Designing a Minibinder for a Phosphotransferase EIIA Domain

The target is phosphoenolpyruvate-dependent sugar phosphotransferase system EIIA 2, from Bacillota.

Target sequence: MRRLEMKTRYLVIHGTADNNEQAIKLCGEALYKAGIVSENFGDLCAKRERDFPTGLPTEIPTAIPHVKDEGITENAICLLKLNHPVTFKRLDDDTEEVKTDMIFNLAIRDADEHLAVLQKMMAFLNNPEVLTKCKKLSNEETEVYLQEQLES

Starting binder: GLNDFLSAVRGATPEEALALGRKYFEEQKAGEVSKKDLRMIQIFVILVKADYGADVQKPKAVFKEQAKQ

Co-folded model of the target and the binder:
Amino acid sequence: MRRLEMKTRYLVIHGTADNNEQAIKLCGEALYKAGIVSENFGDLCAKRERDFPTGLPTEIPTAIPHVKDEGITENAICLLKLNHPVTFKRLDDDTEEVKTDMIFNLAIRDADEHLAVLQKMMAFLNNPEVLTKCKKLSNEETEVYLQEQLES
Amino acid sequence: GLNDFLSAVRGATPEEALALGRKYFEEQKAGEVSKKDLRMIQIFVILVKADYGADVQKPKAVFKEQAKQ
């Protein structure tokens, strides 16, 4: 009997960006260099962001840029921790904005797991204590923490 | 609340998740769901429509002020 268990990869990076599109492209570059997405993935996410913003007006605001793309080779989440916040339009009202220093770029390969990934992300992102911890941990520690929190 | 909603959508189809979201929106009118929880449920519903809906208008159009005039 064979089991196909799809494990999500977690990448955590640190950086500086002047705006949300630059931030998204930093995440896309990290995912590309890890072999997870096509080279243009960040551009595709930025393009989708213009049409369907992903800023979340949670207690600690975040954003979840993502796009459907056949070039995604496995499920992954890249968290970018920014030195300075950037502005995102709100997902639920594109006339409003949030500022965030934590960007979660999602790469979801499997359509049958897409809803589950979104459900887990919403539960996680609605909790300011876990986000505060992500800010305090090192990048390597944050990768382990994300796996523990999102795959439990 | 939001936790109950998120638990209920585990394993759901997109259509089932949207139907559950509509139910929670009606329960807010009855005072059974907080405004904060409803906002997060609305955000989740918008995401589902945007990501799955070839037949769905831009997410904002579904939840623009018509949702209870």

All structures and binding effects here are computed rather than measured.

What happens when the binder's Lys36 changes to Ser and Tyr52 to Lys, both on helix 3? Predicted affinity falls, so the starting design remains the incumbent, the best so far. Tyr52 packs against the target's His114 and Leu115 and hydrogen-bonds to its backbone, whereas lysine only grazes target Lys68. Ser36 brushes target Asn126. Losing the ring may hurt, but the changes are not separated.

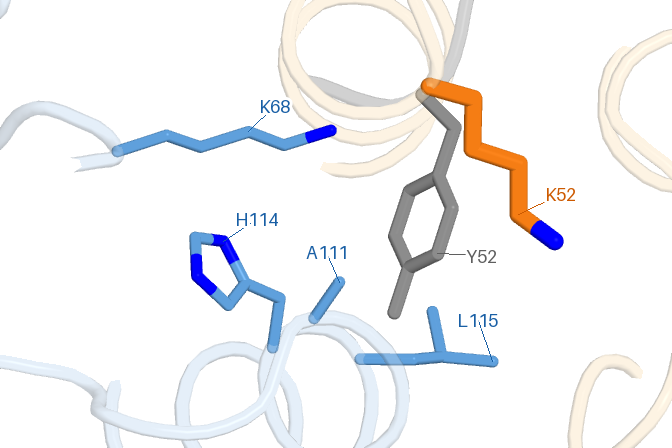
Tyr52 to Lys near target Lys68, Ala111, His114 and Leu115, with the old side chain gray, the new orange and the target blue. Dashes in these pictures mark polar contacts in a single prediction; the discussion ignores those that don't recur across predictions.

Suppose Tyr52 to Lys comes with Lys60 to Arg, on helix 4? This variant is predicted to bind more tightly and becomes the incumbent. The binder shifts, and where Lys60 made only glancing contact, arginine hydrogen-bonds to the target's Leu91 backbone, packs against Asp92 and forms a salt bridge with Asp94. Its broad, positive tip suits this acidic loop and plausibly outweighs the missing tyrosine.

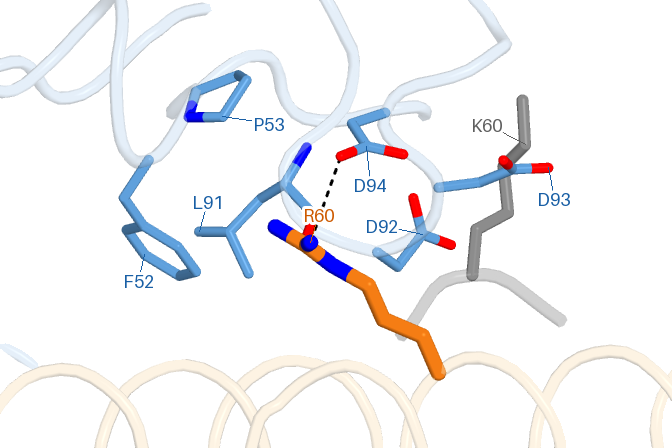
Lys60 to Arg near target Leu91, Asp92 and Asp94, with the old binder laid onto the new pose.

What about Ile43 to Val and Phe44 to Leu, on helix 3? The pair is predicted to destabilize the complex. Ile43 reaches the target's Pro57, Leu91, Asp92 and Met122, while valine keeps only Leu91. Leu44 holds target Gln119 but loses Leu118. The smaller side chains probably underfill this largely hydrophobic surface.

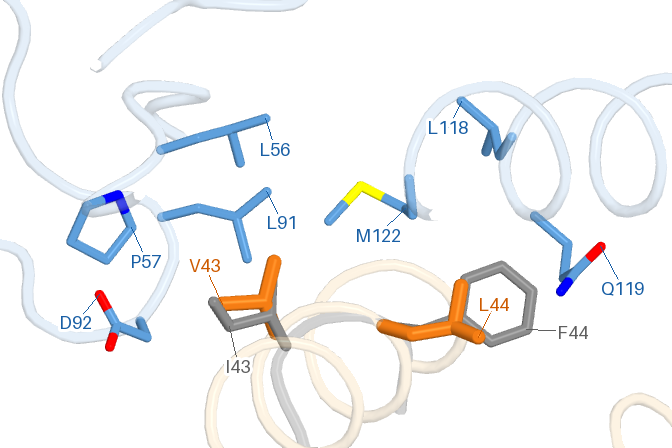
Ile43 to Val and Phe44 to Leu near target Pro57, Leu91, Leu118 and Met122.

How do Tyr24 to Phe, on helix 2, and Val48 to Glu, on helix 3, fare? Predicted affinity falls. Position 24 loses its packing against target Gln119, and Glu48 only skims target Leu115, where valine rested. A carboxylate is a poor partner for leucine, though either change could be responsible.

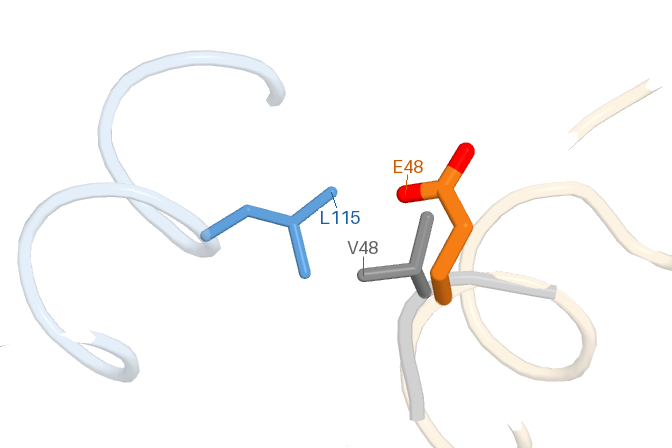
Val48 to Glu beside target Leu115.

What does Arg60 to Ser do alone? The variant is predicted to bind far more weakly. No reliable bound arrangement emerges, so serine's contacts cannot be read. It is presumably too short to replace arginine's bonds to the target's Leu91 backbone and Asp94, and it carries no charge.

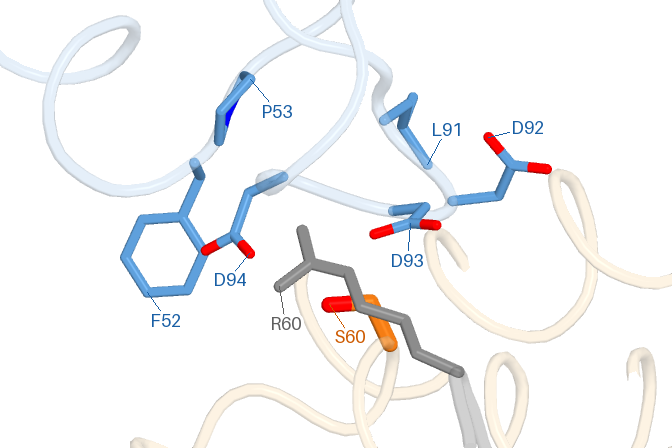
Arg60 to Ser near target Leu91, Asp92 and Asp94.

And Ile46 to Met, on helix 3? This is predicted to destabilize the complex. Both side chains pack against the target's Leu91 and Asp92, but nearby contacts rearrange: binder Ile43 leaves target Pro57 and Met122 for Leu56, and binder Asp51 trades its salt bridge with target Arg48 for one with Lys68. Flexible methionine may seat the helix less well than branched isoleucine.

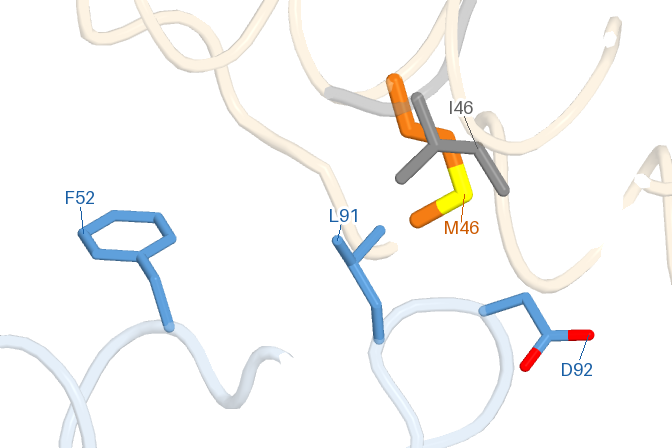
Ile46 to Met near target Phe52, Leu91 and Asp92.

What follows from Leu47 to Tyr, on helix 3, with Gln57 to Lys, on helix 4? Predicted affinity falls sharply. Tyrosine reaches the target's Ile64 and His66 and hydrogen-bonds to His114, but gives up Leu91, while binder Lys36 and Ala50 lose contacts. Position 57 loses its faint touch on target Asp94. The bulky ring may disturb the fit despite its new bond.

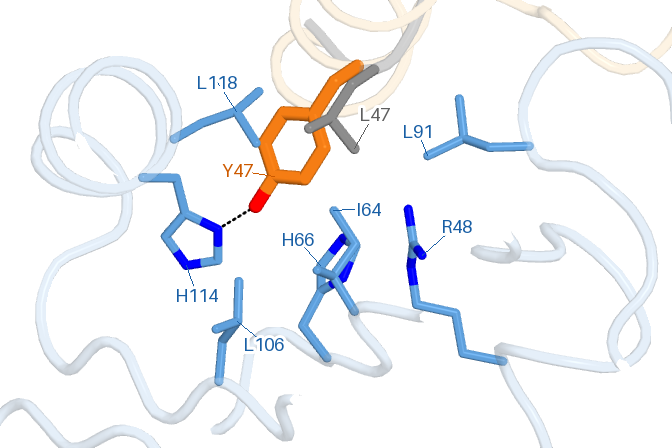
Leu47 to Tyr among target Ile64, His66, Leu91, His114 and Leu118.

Where do Lys36 to Ile and Arg60 to Gly lead? The variant is predicted to bind far more weakly, and the model cannot place it with confidence. Isoleucine cannot reproduce lysine's hydrogen bond to the target's Asn126 backbone, and glycine offers the acidic loop no side chain. Given the serine result, losing Arg60 could be explanation enough.

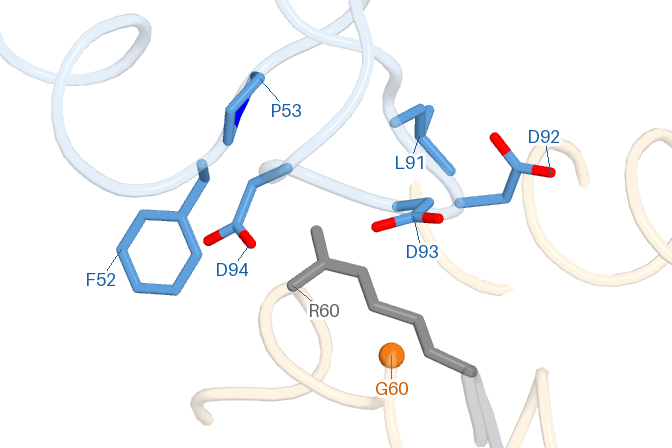
Arg60 to Gly near target Leu91, Asp92 and Asp94.

Now, what of Lys36 to Ser with Asp51 to Ala, both on helix 3? Predicted affinity rises, and both changes carry forward. Ser36 and binder Asp37 hydrogen-bond to target Asn126. Ala51 keeps its packing on target Leu115 while surrendering aspartate's bonds to Arg48, Lys68 and His114. Those bonds may not have repaid the cost of stripping water from a charge, although neither change is tested alone.

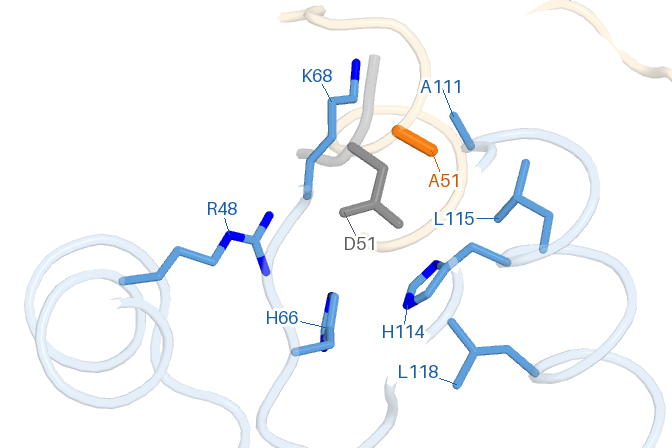
Asp51 to Ala near target Arg48, Lys68, His114 and Leu115.

How does the complex respond to Arg10 to Lys, on helix 1, and Val62 to Glu, on helix 4? The pair is predicted to destabilize it. Either residue at position 10 just grazes target Gln119, and neither at 62 makes lasting contact. The contacts do not explain this result.

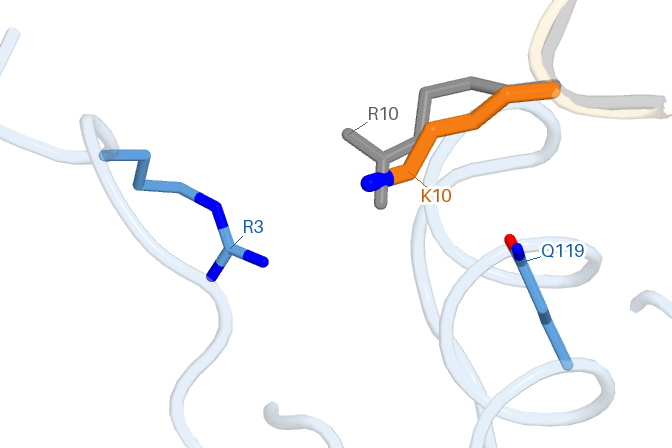
Arg10 to Lys with target Arg3 and Gln119.

Suppose Ser36 changes to Leu and Lys64, on helix 4, to Asn? Predicted affinity falls steeply, leaving no trustworthy docked structure. Ser36 was hydrogen-bonded to target Asn126, and Lys64 formed a salt bridge with target Asp93 and a hydrogen bond to Thr95. Leucine lacks the hydroxyl and asparagine the charge, so either loss may matter.

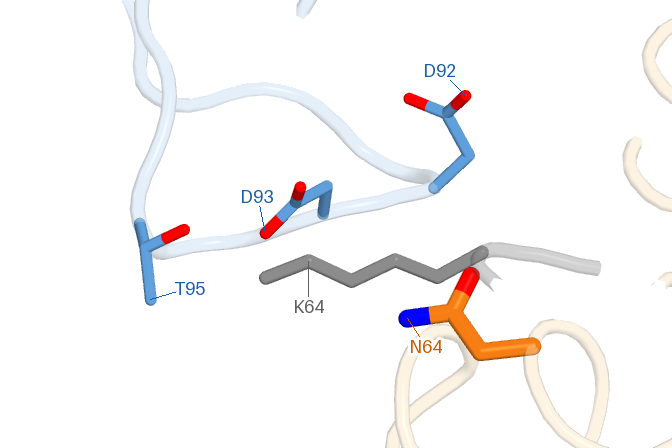
Lys64 to Asn near target Asp92, Asp93 and Thr95.

What about Phe44 to Leu together with Arg60 to Asn? This variant is predicted to bind far more weakly, again with its placement unresolved. In the incumbent, Phe44 covers the target's Leu115, Leu118, Gln119 and Met122, and Arg60 holds the Leu91 backbone and Asp92. Shortening both probably loosens separate parts of the interface at once.

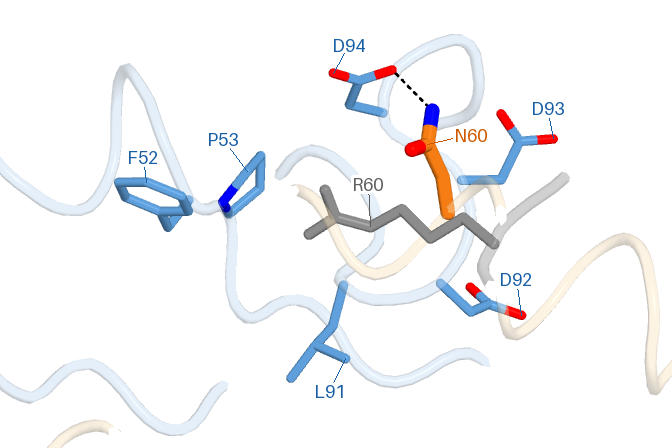
Arg60 to Asn near target Leu91, Asp92 and Asp94.

What does Lys49 to Phe, on helix 3, bring? It is predicted to stabilize the complex and joins the incumbent. Neither side chain touches the target steadily, and some packing elsewhere disappears, including binder Met40 against target Thr58. The contacts leave the gain unexplained.

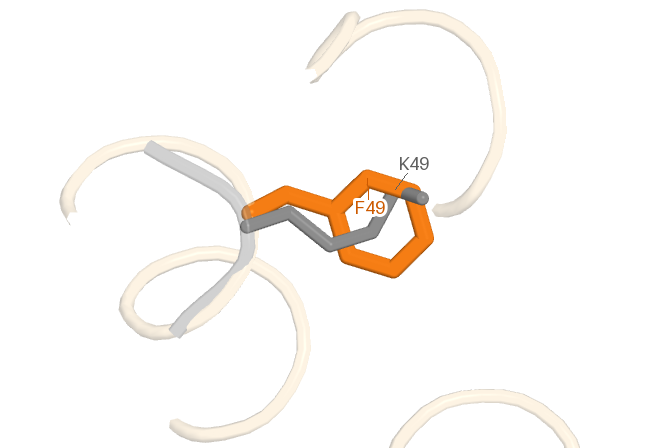
Lys49 to Phe, with no target residue close enough to draw.

And Met40 to His, also on helix 3? Predicted affinity falls. Histidine keeps target Met122 but exchanges Asn126 for Ala123, while binder Leu2 and Leu6 lose contacts along the same target helix. A rigid, polar ring probably fits here less well than a pliable, hydrophobic chain.

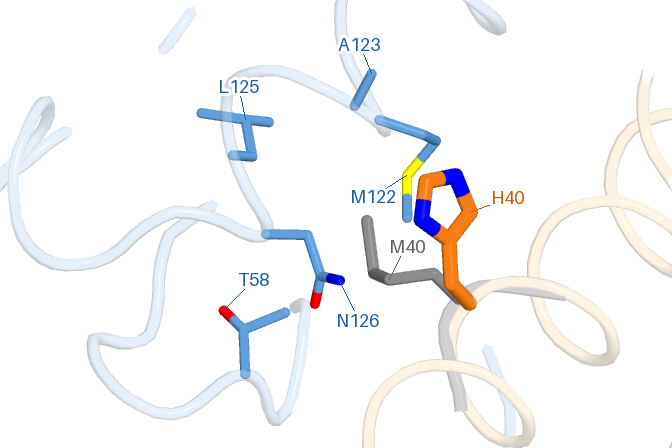
Met40 to His near target Met122, Ala123 and Asn126.

How do Phe5 to Lys, on helix 1, and Val48 to Leu fare? The variant is predicted to bind more tightly and becomes the incumbent. Position 5 has no steady target contact before or after, while Leu48, like valine, packs on target Leu115. Binder Asn3 gains hydrogen bonds to target Gln119 as Leu6 loses its own. Fuller cover of Leu115 or a resettled helix 1 could account for the gain.

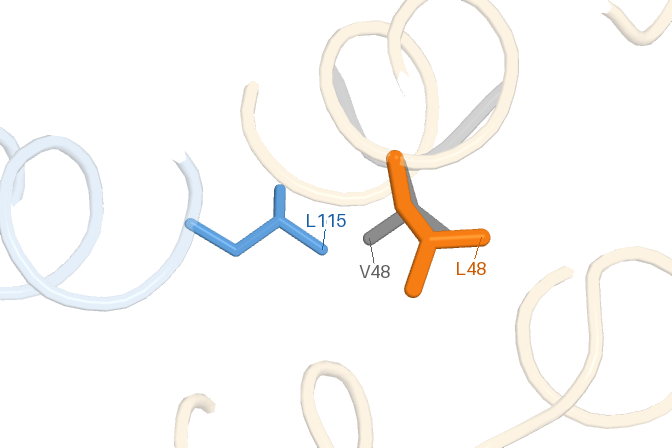
Val48 to Leu beside target Leu115.

What happens with Asp37 to Glu, on helix 3? Predicted affinity is essentially unchanged, and the incumbent stays. The longer side chain loses the hydrogen bond to target Asn126, and binder Arg39 comes near the like-charged target Arg90. That hydrogen bond appears to contribute little.

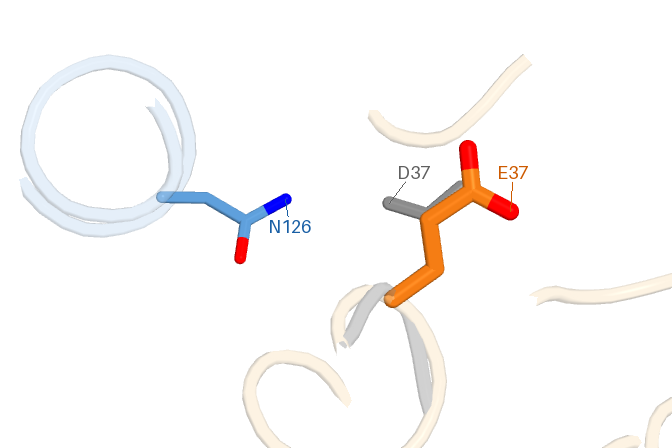
Asp37 to Glu beside target Asn126.

What comes of Phe44 to Asn with Lys64 to Tyr? The pair is predicted to destabilize the complex greatly. Asn44 loses the target's Leu115 and Leu118 and only skims Gln119 and Met122, while Tyr64 cannot keep the salt bridge to target Asp93. Hydrophobic packing and charge pairing go together, so their shares are unknown.

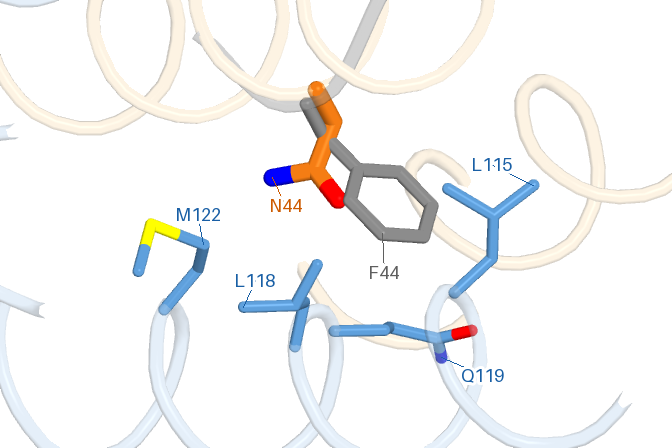
Phe44 to Asn near target Leu115, Leu118, Gln119 and Met122.

The best design overall is therefore the variant that introduced Lys5 and Leu48, which also carries Ser36, Phe49, Ala51, Lys52 and Arg60. It is predicted to bind far more tightly than the start, with a confidently modelled interface.

Final binder: GLNDKLSAVRGATPEEALALGRKYFEEQKAGEVSKSDLRMIQIFVILLFAAKGADVQKPRAVFKEQAKQ

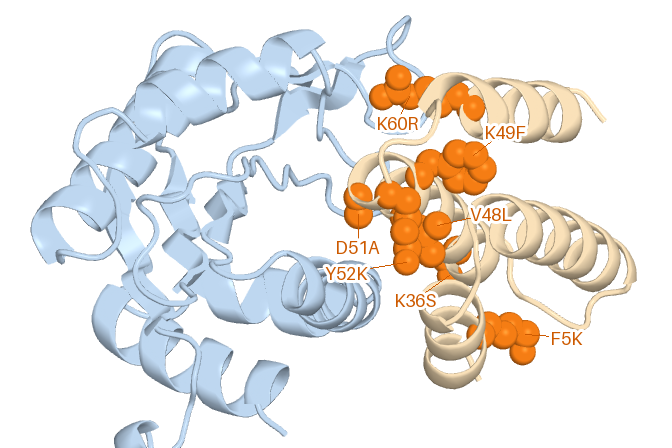
The final complex, with the target pale blue, the binder pale orange and side chains that differ from the start as orange spheres.

So what does this target want? The predictions favor a hydrophobic face on binder helix 3, with Met40, Ile43, Phe44, Ile46 and Leu47 covering the target's Phe52, Leu91, Leu118 and Met122, and nonpolar Leu48 and Ala51 against target Leu115. They favor long, positive side chains on helix 4, Arg60 and Lys64, facing the loop from target Leu91 to Asp94. On helix 1, the binder's polar Asn3, Ser7 and Arg10 hydrogen-bond to target Gln119, with Leu6 packed alongside.

The predictions disfavor short, neutral residues at binder position 60, histidine at 40 and methionine at 46. From paired changes, and so less certainly, they also argue against shrinking 43 or 44, tyrosine at 47, an acid at 48, hydrophobic residues at 36 and removing the charge at 64.